# Mutating an antibody Fv against an acyl carrier protein

The target is an acyl carrier protein from Actinomycetes.

Target sequence: MSADRPDSGVDLIADILADLLDLESEQVTADTPLTAIDGWDSVNALRVLVYLERSSGASVDYERFTAATTVADLAALVAPVPANEGPVR

Starting Fv, with VH and VL each numbered sequentially: VH: QVQLVQSGAEVKKPGASVKVSCKASGYNFTKYLINWVRQATGQGLEWMGWILPINGDTGYAQKFQGRVTMTRNTSISTAYMELSSLRSEDTAVYYCAREELLTPDPYFAYWGQGTTVTVSS VL: QSVLTQPPSVSAAPGQKVTISCSGSSSNIGSSGVSWYQQLPGTAPKLLIYDNNKRPSGIPDRFSGSKSGTSATLGITGLQTGDEADYYCGTGDKSEPKSTVFGGGTKLTVL

Here is the predicted structure of the unmutated complex.
Amino acid sequence: MSADRPDSGVDLIADILADLLDLESEQVTADTPLTAIDGWDSVNALRVLVYLERSSGASVDYERFTAATTVADLAALVAPVPANEGPVR
Amino acid sequence: QVQLVQSGAEVKKPGASVKVSCKASGYNFTKYLINWVRQATGQGLEWMGWILPINGDTGYAQKFQGRVTMTRNTSISTAYMELSSLRSEDTAVYYCAREELLTPDPYFAYWGQGTTVTVSS
Amino acid sequence: QSVLTQPPSVSAAPGQKVTISCSGSSSNIGSSGVSWYQQLPGTAPKLLIYDNNKRPSGIPDRFSGSKSGTSATLGITGLQTGDEADYYCGTGDKSEPKSTVFGGGTKLTVL
Repeated sequence: MSADRPDSGVDLIADILADLLDLESEQVTADTPLTAIDGWDSVNALRVLVYLERSSGASVDYERFTAATTVADLAALVAPVPANEGPVR
Repeated sequence: QVQLVQSGAEVKKPGASVKVSCKASGYNFTKYLINWVRQATGQGLEWMGWILPINGDTGYAQKFQGRVTMTRNTSISTAYMELSSLRSEDTAVYYCAREELLTPDPYFAYWGQGTTVTVSS
Repeated sequence: QSVLTQPPSVSAAPGQKVTISCSGSSSNIGSSGVSWYQQLPGTAPKLLIYDNNKRPSGIPDRFSGSKSGTSATLGITGLQTGDEADYYCGTGDKSEPKSTVFGGGTKLTVL
């Protein structure tokens, strides 16, 4: 299951982190620890959560969000995006 | 609809403290920052700091370090700003404002109505 | 003294256009998105523009914003007497993360 569409979820998270934290998207992989990301703090974590909720159109469980430790953990919080849907409006 | 409703006007003596409340409604209080901004009569806006309601983290403007304390009570969706060792130059209208989190940079779409604090002998 | 510099006042006739400037530095306007606020007498500030040039819902398109280098500009066309207010720019400051700085304000008079 993880091999079928890992890029879409992780790529979404990488794009969000690049936009919000001014990072190079190459710095971000599925295994990247969140605490290793420059600029990751409680305020910017909340900013990422808000962006995820807007992108998915649904509420993200805060307890699951705070339990996340890697980029892959964040990617798992959003429903898989069908390949042809395009960006969340 | 998002609303921020602040406590009423305060008159204080120099050396006292004041605590202003800001009750939020119409949104999830824990998913946005609350900032405090003051404005002396005939003067501009002066940023004081922010609080993150979910965990209580704060960031204060250097000018207010040591005199300001920002707190919250999430069960009643209320933020507080306390300013101690008041001086006459602390006479101002104090606003709470919700920081929008849709960009990396701060901006404030929703403001409380303001709380007038007068410091006089 | 404000970190961001605005003219103290501007004026123009109804129907005309006015611009209000906001000058800062590389650590604030040069690195962070600019917001603009309208403050009518006796009221709280109201957001007009965020992220340099975006309008929140309900703000008419005769209000516009732009940024070049370390300066930002608020444009108001089709001036109305109800536009008479104080206008403030605001932005972040990369030297003090998560902080906000404001301009000193500009009083707009519509004559």

All structures and binding effects here are computed, not measured, and may be mistaken.

## VH L101F

VH L101, in CDR-H3, rests against target residues L46, R47 and V50. With phenylalanine here, predicted binding is weaker, so the starting design remains the incumbent. The ring meets the same residues, and VH P104 adds a backbone hydrogen bond to target R47. The contacts don't explain the loss, though the ring may fit awkwardly.

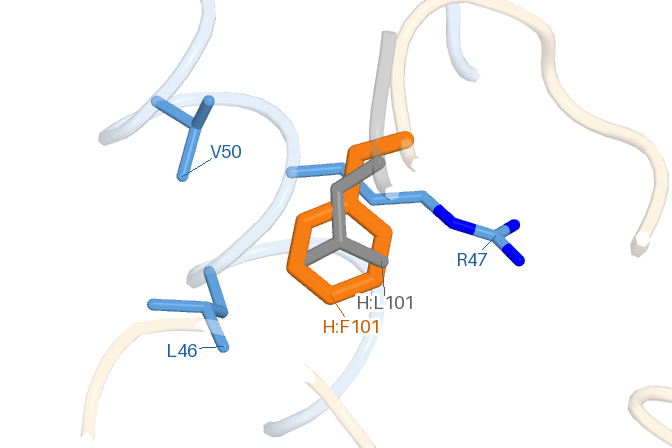
VH L101F, with the old side chain in gray, the new one in orange, and target L46, R47 and V50 in blue. In every panel, a dashed line is a polar contact in that particular model; only those that persist from model to model count as bonds in the text.

## VH K31R

In CDR-H1, VH K31 forms a salt bridge with target E53. The arginine mutant is predicted to bind more tightly and becomes the incumbent. It keeps the bridge, lies against target L49 and V50, and hydrogen-bonds to the backbone of V60. Arginine's longer reach and broad guanidinium group probably let it serve several partners at once.

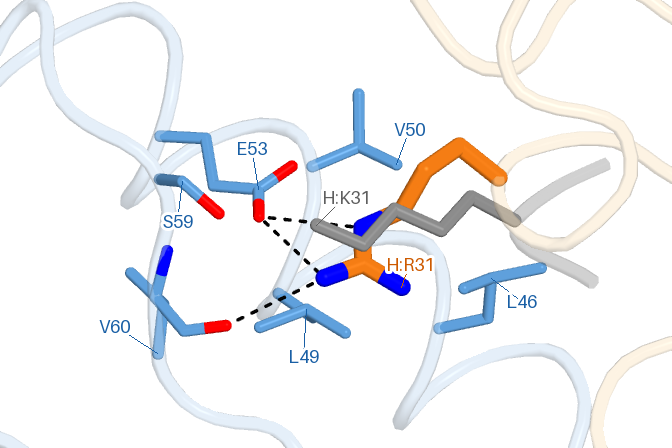
VH K31R beside target L49, V50, E53 and V60.

## VH Y32F

Neighbouring VH Y32 makes a hydrogen bond to target R54. Removing its hydroxyl leaves predicted binding about the same, and the incumbent stays. Phenylalanine loses the bond and only grazes target L46, suggesting that the bond contributes little.

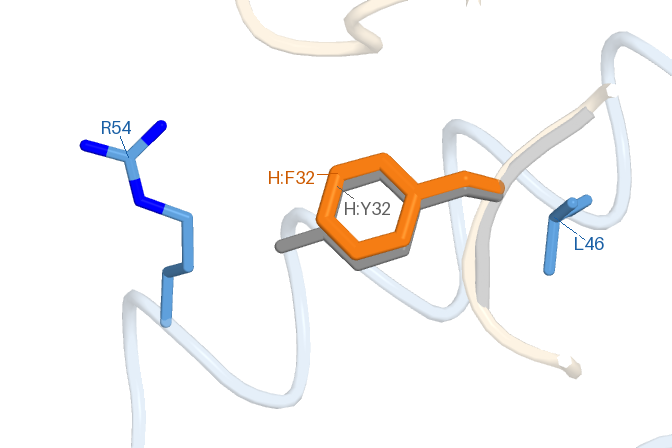
VH Y32F with target L46 and R54.

## VH W50Y

VH W50, in CDR-H2, sits against target V43. Tyrosine makes a better predicted binder and is carried forward. It keeps that contact, while VH L52 shifts from target L46 to V43 and VH N55 gains a hydrogen bond to target S42. The smaller ring may let the loop settle more comfortably.

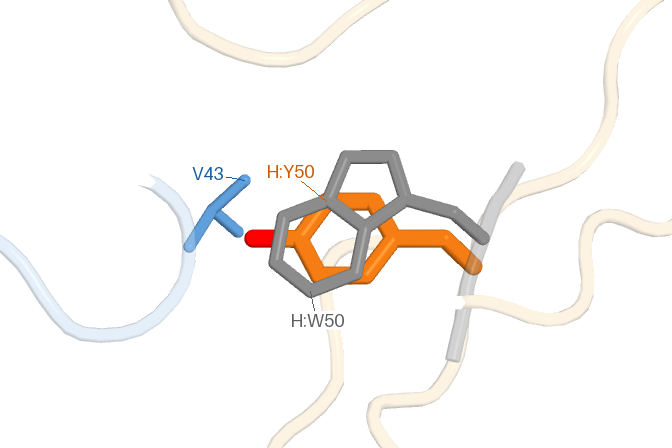
VH W50Y next to target V43.

## VL K98H

VL K98, in CDR-L3, touches target V43, but in the incumbent it lacks its starting salt bridge to target D41. Predicted binding is stronger with histidine, and this mutant takes over. The imidazole contacts both residues and hydrogen-bonds to D41, although the bond from VH N55 to target S42 disappears. A compact polar ring seems to suit this mix of acidic and hydrophobic neighbours.

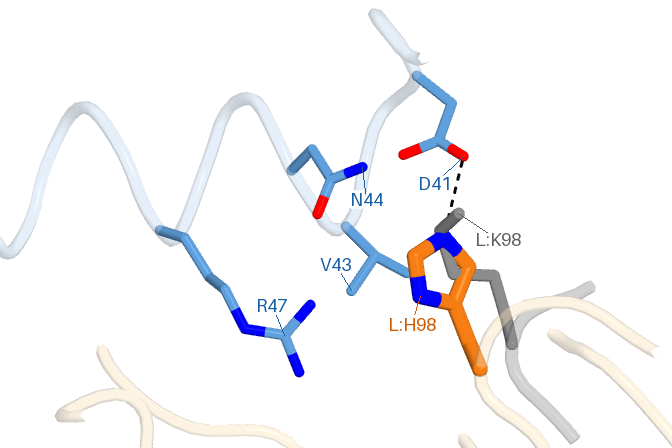
VL K98H among target D41, V43, N44 and R47.

## VL H98W

Tryptophan replaces the new VL H98, which engages target D41 and V43. By the model, this mutant is less likely to bind. The indole preserves those contacts and extends to target N44 and R47, and CDR-H2 gains contacts too. However, VH E99 loses its salt bridge to target R47, while VH L101 and P104 lose their packing with target V50 and L20, respectively. The larger ring probably unsettles CDR-H3.

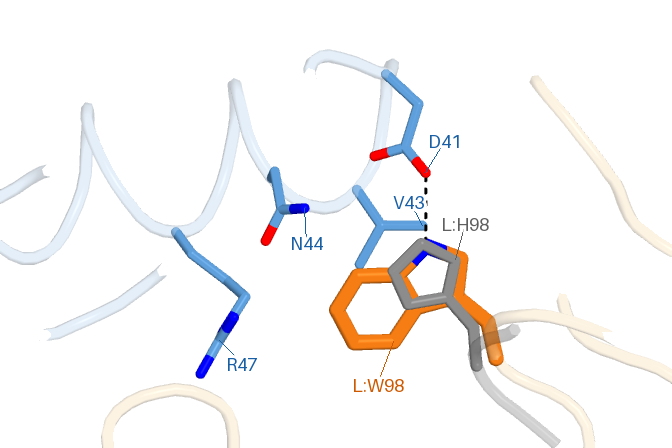
VL H98W with target D41, V43, N44 and R47.

## VL H98R

The same histidine, beside target D41 and V43, now becomes arginine. The result is a poorer predicted binder, so histidine stays. Arginine forms a salt bridge with D41, but gives up V43 and brings its positive charge near target R47. Repulsion and lost packing may outweigh the bridge.

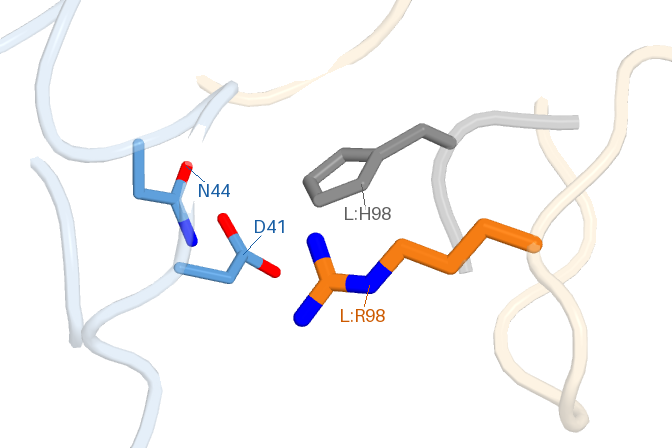
VL H98R near target D41 and N44, with the old binder overlaid on the new pose.

## VH L101Y

VH L101 still lies across target L46, R47 and V50. The tyrosine mutant is predicted to bind more weakly and is dropped. It retains L46 and R47 but loses V50, and VH L52 moves from target V43 to L46. Together with the phenylalanine result, this suggests that the spot accommodates aromatic rings poorly.

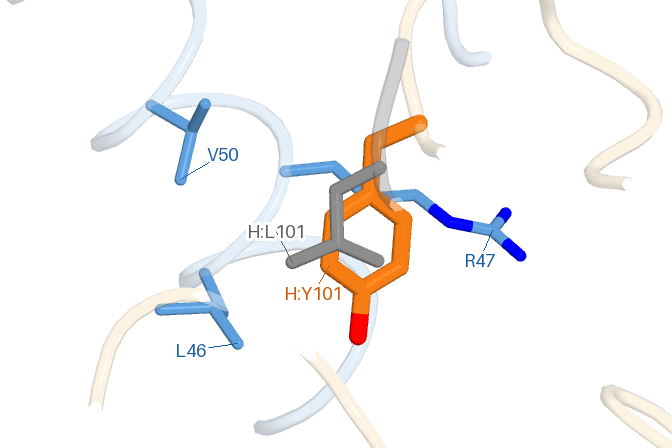
VH L101Y beside target L46, R47 and V50.

## VH N55I

In the incumbent, VH N55 of CDR-H2 only brushes target S42 and Y62. Isoleucine makes no appreciable difference to predicted binding and is not kept. It packs against Y62, while VH L52 trades target V43 for L46. The added hydrophobic contact apparently brings little net benefit.

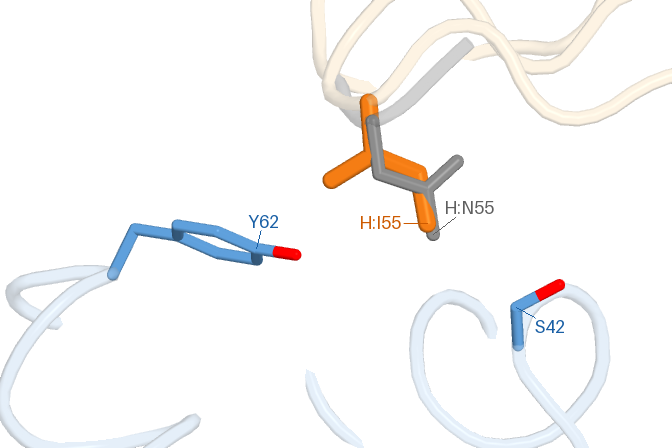
VH N55I with target S42 and Y62.

## VH Y32F on the current incumbent

VH Y32 now has no hydrogen bond to target R54 and merely skims target L46. Phenylalanine again leaves predicted binding essentially unchanged, so tyrosine remains. The new ring makes the same glancing contact, consistent with a dispensable hydroxyl.

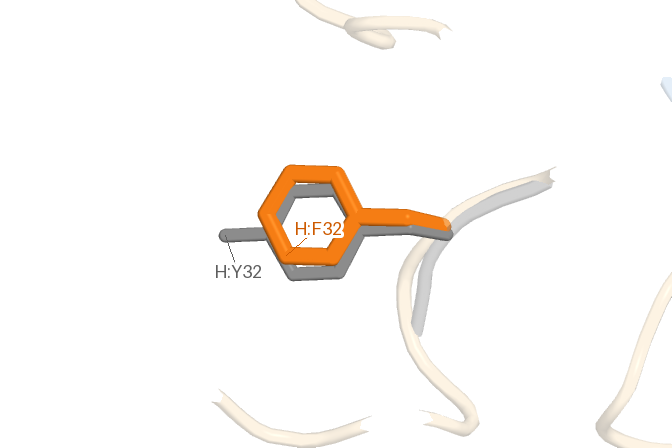
VH Y32F, with no target residue close enough to be drawn.

## VH T103V

VH T103, in CDR-H3, has a backbone hydrogen bond to target R47. By the model, the valine mutant is about as likely to bind, and the incumbent holds. The bond survives, and VH P104 adds another to R47. An interaction made through the main chain presumably has no need for threonine's hydroxyl.

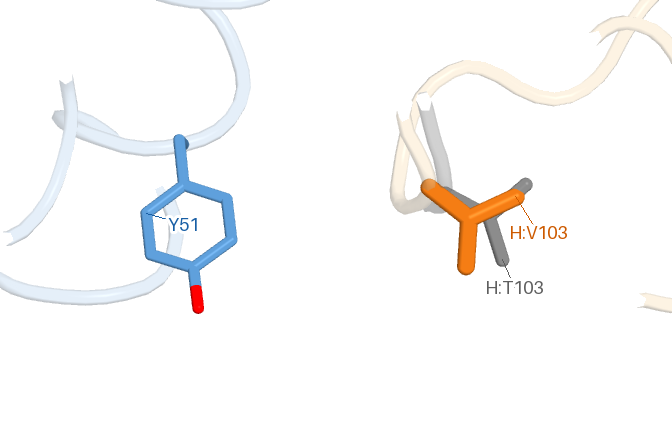
VH T103V near target Y51.

## VH L101V

Valine shortens VH L101, the side chain spanning target L46, R47 and V50. Predicted binding stays roughly level, and leucine is retained. Valine keeps only V50, while VH P104 gains a backbone hydrogen bond to target R47. The position seems to tolerate a smaller aliphatic residue more readily than a bulky aromatic one.

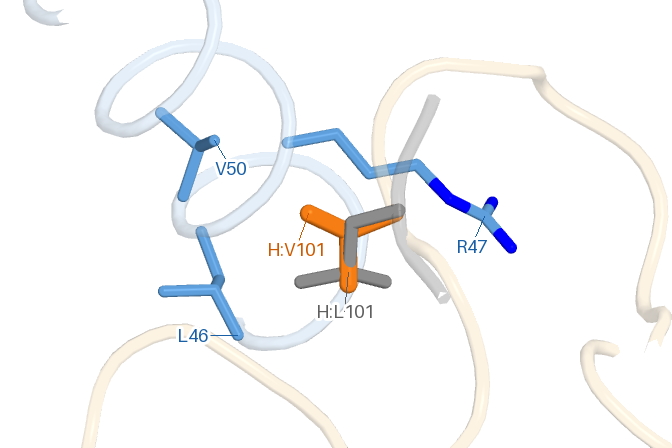
VH L101V with target L46, R47 and V50.

## VH D57Q

VH D57, in CDR-H2, hydrogen-bonds to target S42. Glutamine gives weaker predicted binding and is discarded. It makes only faint contact with target S42 and V43. VH N55 picks up a bond to S42, but this apparently cannot replace the one from the short, charged aspartate.

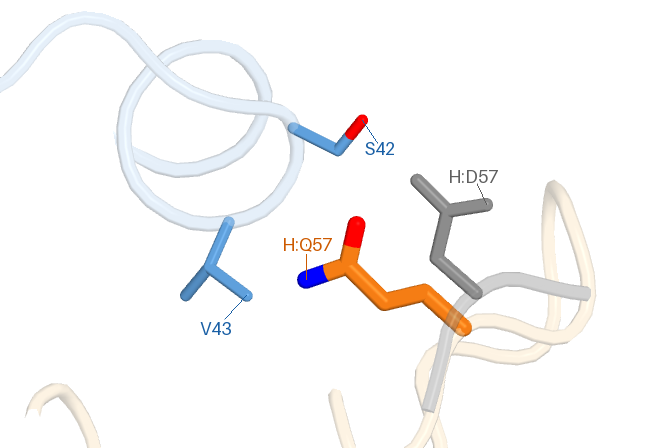
VH D57Q beside target S42 and V43.

## VH T103A

This mutation trims VH T103, whose backbone bonds to target R47, to alanine. The mutant is a comparable predicted binder and does not displace the incumbent. As with valine, the bond persists and VH P104 adds its own, suggesting that this side chain matters little.

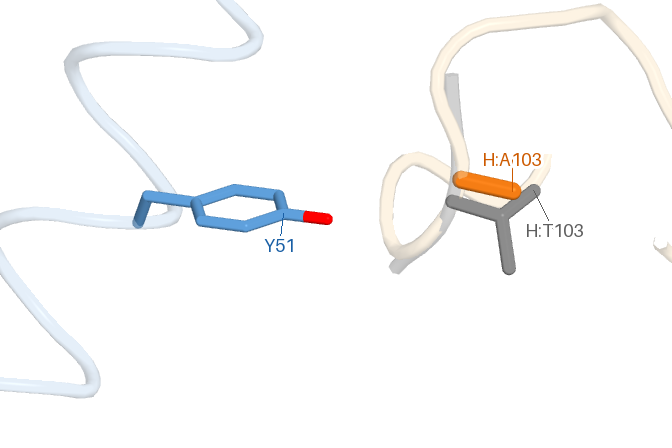
VH T103A near target Y51.

## VH R31Y

VH R31 pairs with target E53, lies along L49 and V50, and bonds to the V60 backbone. With tyrosine in its place, the Fv is predicted to bind more weakly, so arginine stays. The ring is near those residues but engages none firmly. Losing both the salt bridge and the hydrogen bond is the likely cause.

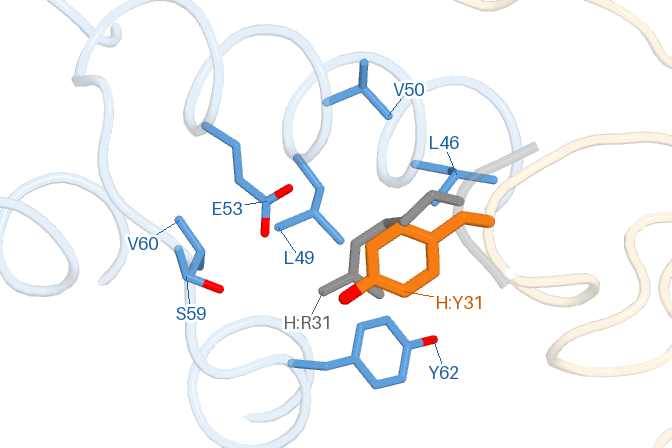
VH R31Y among target L49, V50, E53, V60 and Y62.

## VH R31A

Alanine removes most of the VH R31 side chain that reaches target L49, V50, E53 and V60. The model rates this mutant less likely to bind, and it is set aside. Only a slight touch on target L46 remains. A methyl group presumably lacks both the reach and the charge this site favors.

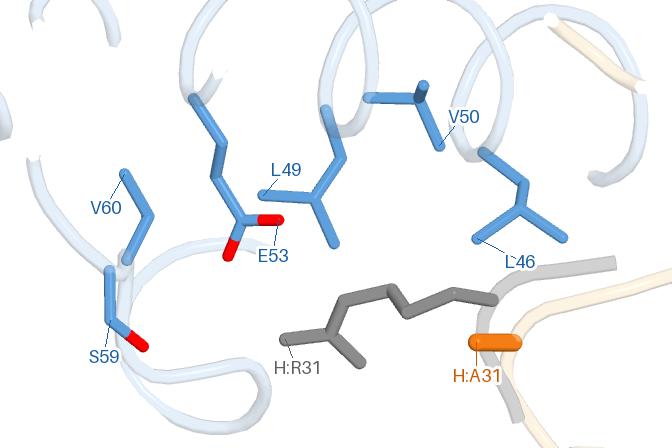
VH R31A with target L46, L49, V50, E53 and V60.

## VH K31R/W50Y with VL K98H

The top-ranked variant combines VH K31R/W50Y with VL K98H. Its predicted binding is far stronger than the starting design's, and its interface is modelled with confidence.

Final sequence: VH: QVQLVQSGAEVKKPGASVKVSCKASGYNFTRYLINWVRQATGQGLEWMGYILPINGDTGYAQKFQGRVTMTRNTSISTAYMELSSLRSEDTAVYYCAREELLTPDPYFAYWGQGTTVTVSS VL: QSVLTQPPSVSAAPGQKVTISCSGSSSNIGSSGVSWYQQLPGTAPKLLIYDNNKRPSGIPDRFSGSKSGTSATLGITGLQTGDEADYYCGTGDKSEPHSTVFGGGTKLTVL

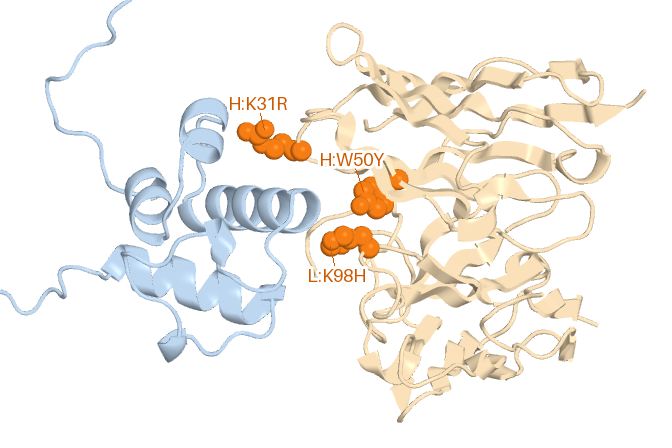
The final complex, with the target in pale blue, the binder in pale orange, and side chains that differ from the start as orange spheres.

## What this target wants from a binder

The predictions favor arginine at VH 31, where it reaches target E53 and the V60 backbone while covering L49 and V50. Around target V43, which VH L33 and L52 also contact, they prefer tyrosine to tryptophan at VH 50, and a compact histidine at VL 98 that also bonds to target D41. Aspartate at VH 57 suits target S42, and leucine or valine at VH 101 suits the helical surface around target V50.

Target R47 is held by a salt bridge from VH E99 and by the backbone of VH 103. VH I54, L102 and P104 meet target Y62, R54 and L20, respectively, though no mutant tests them or VH E99 directly. The substitutions tried at VH 32, 55 and 103 make little difference.

The predictions disfavor aromatic rings at VH 101, tryptophan or arginine at VL 98, glutamine at VH 57, and tyrosine or alanine at VH 31. Extra bulk appears worthwhile only where it reaches a suitable partner without disturbing the contacts around it.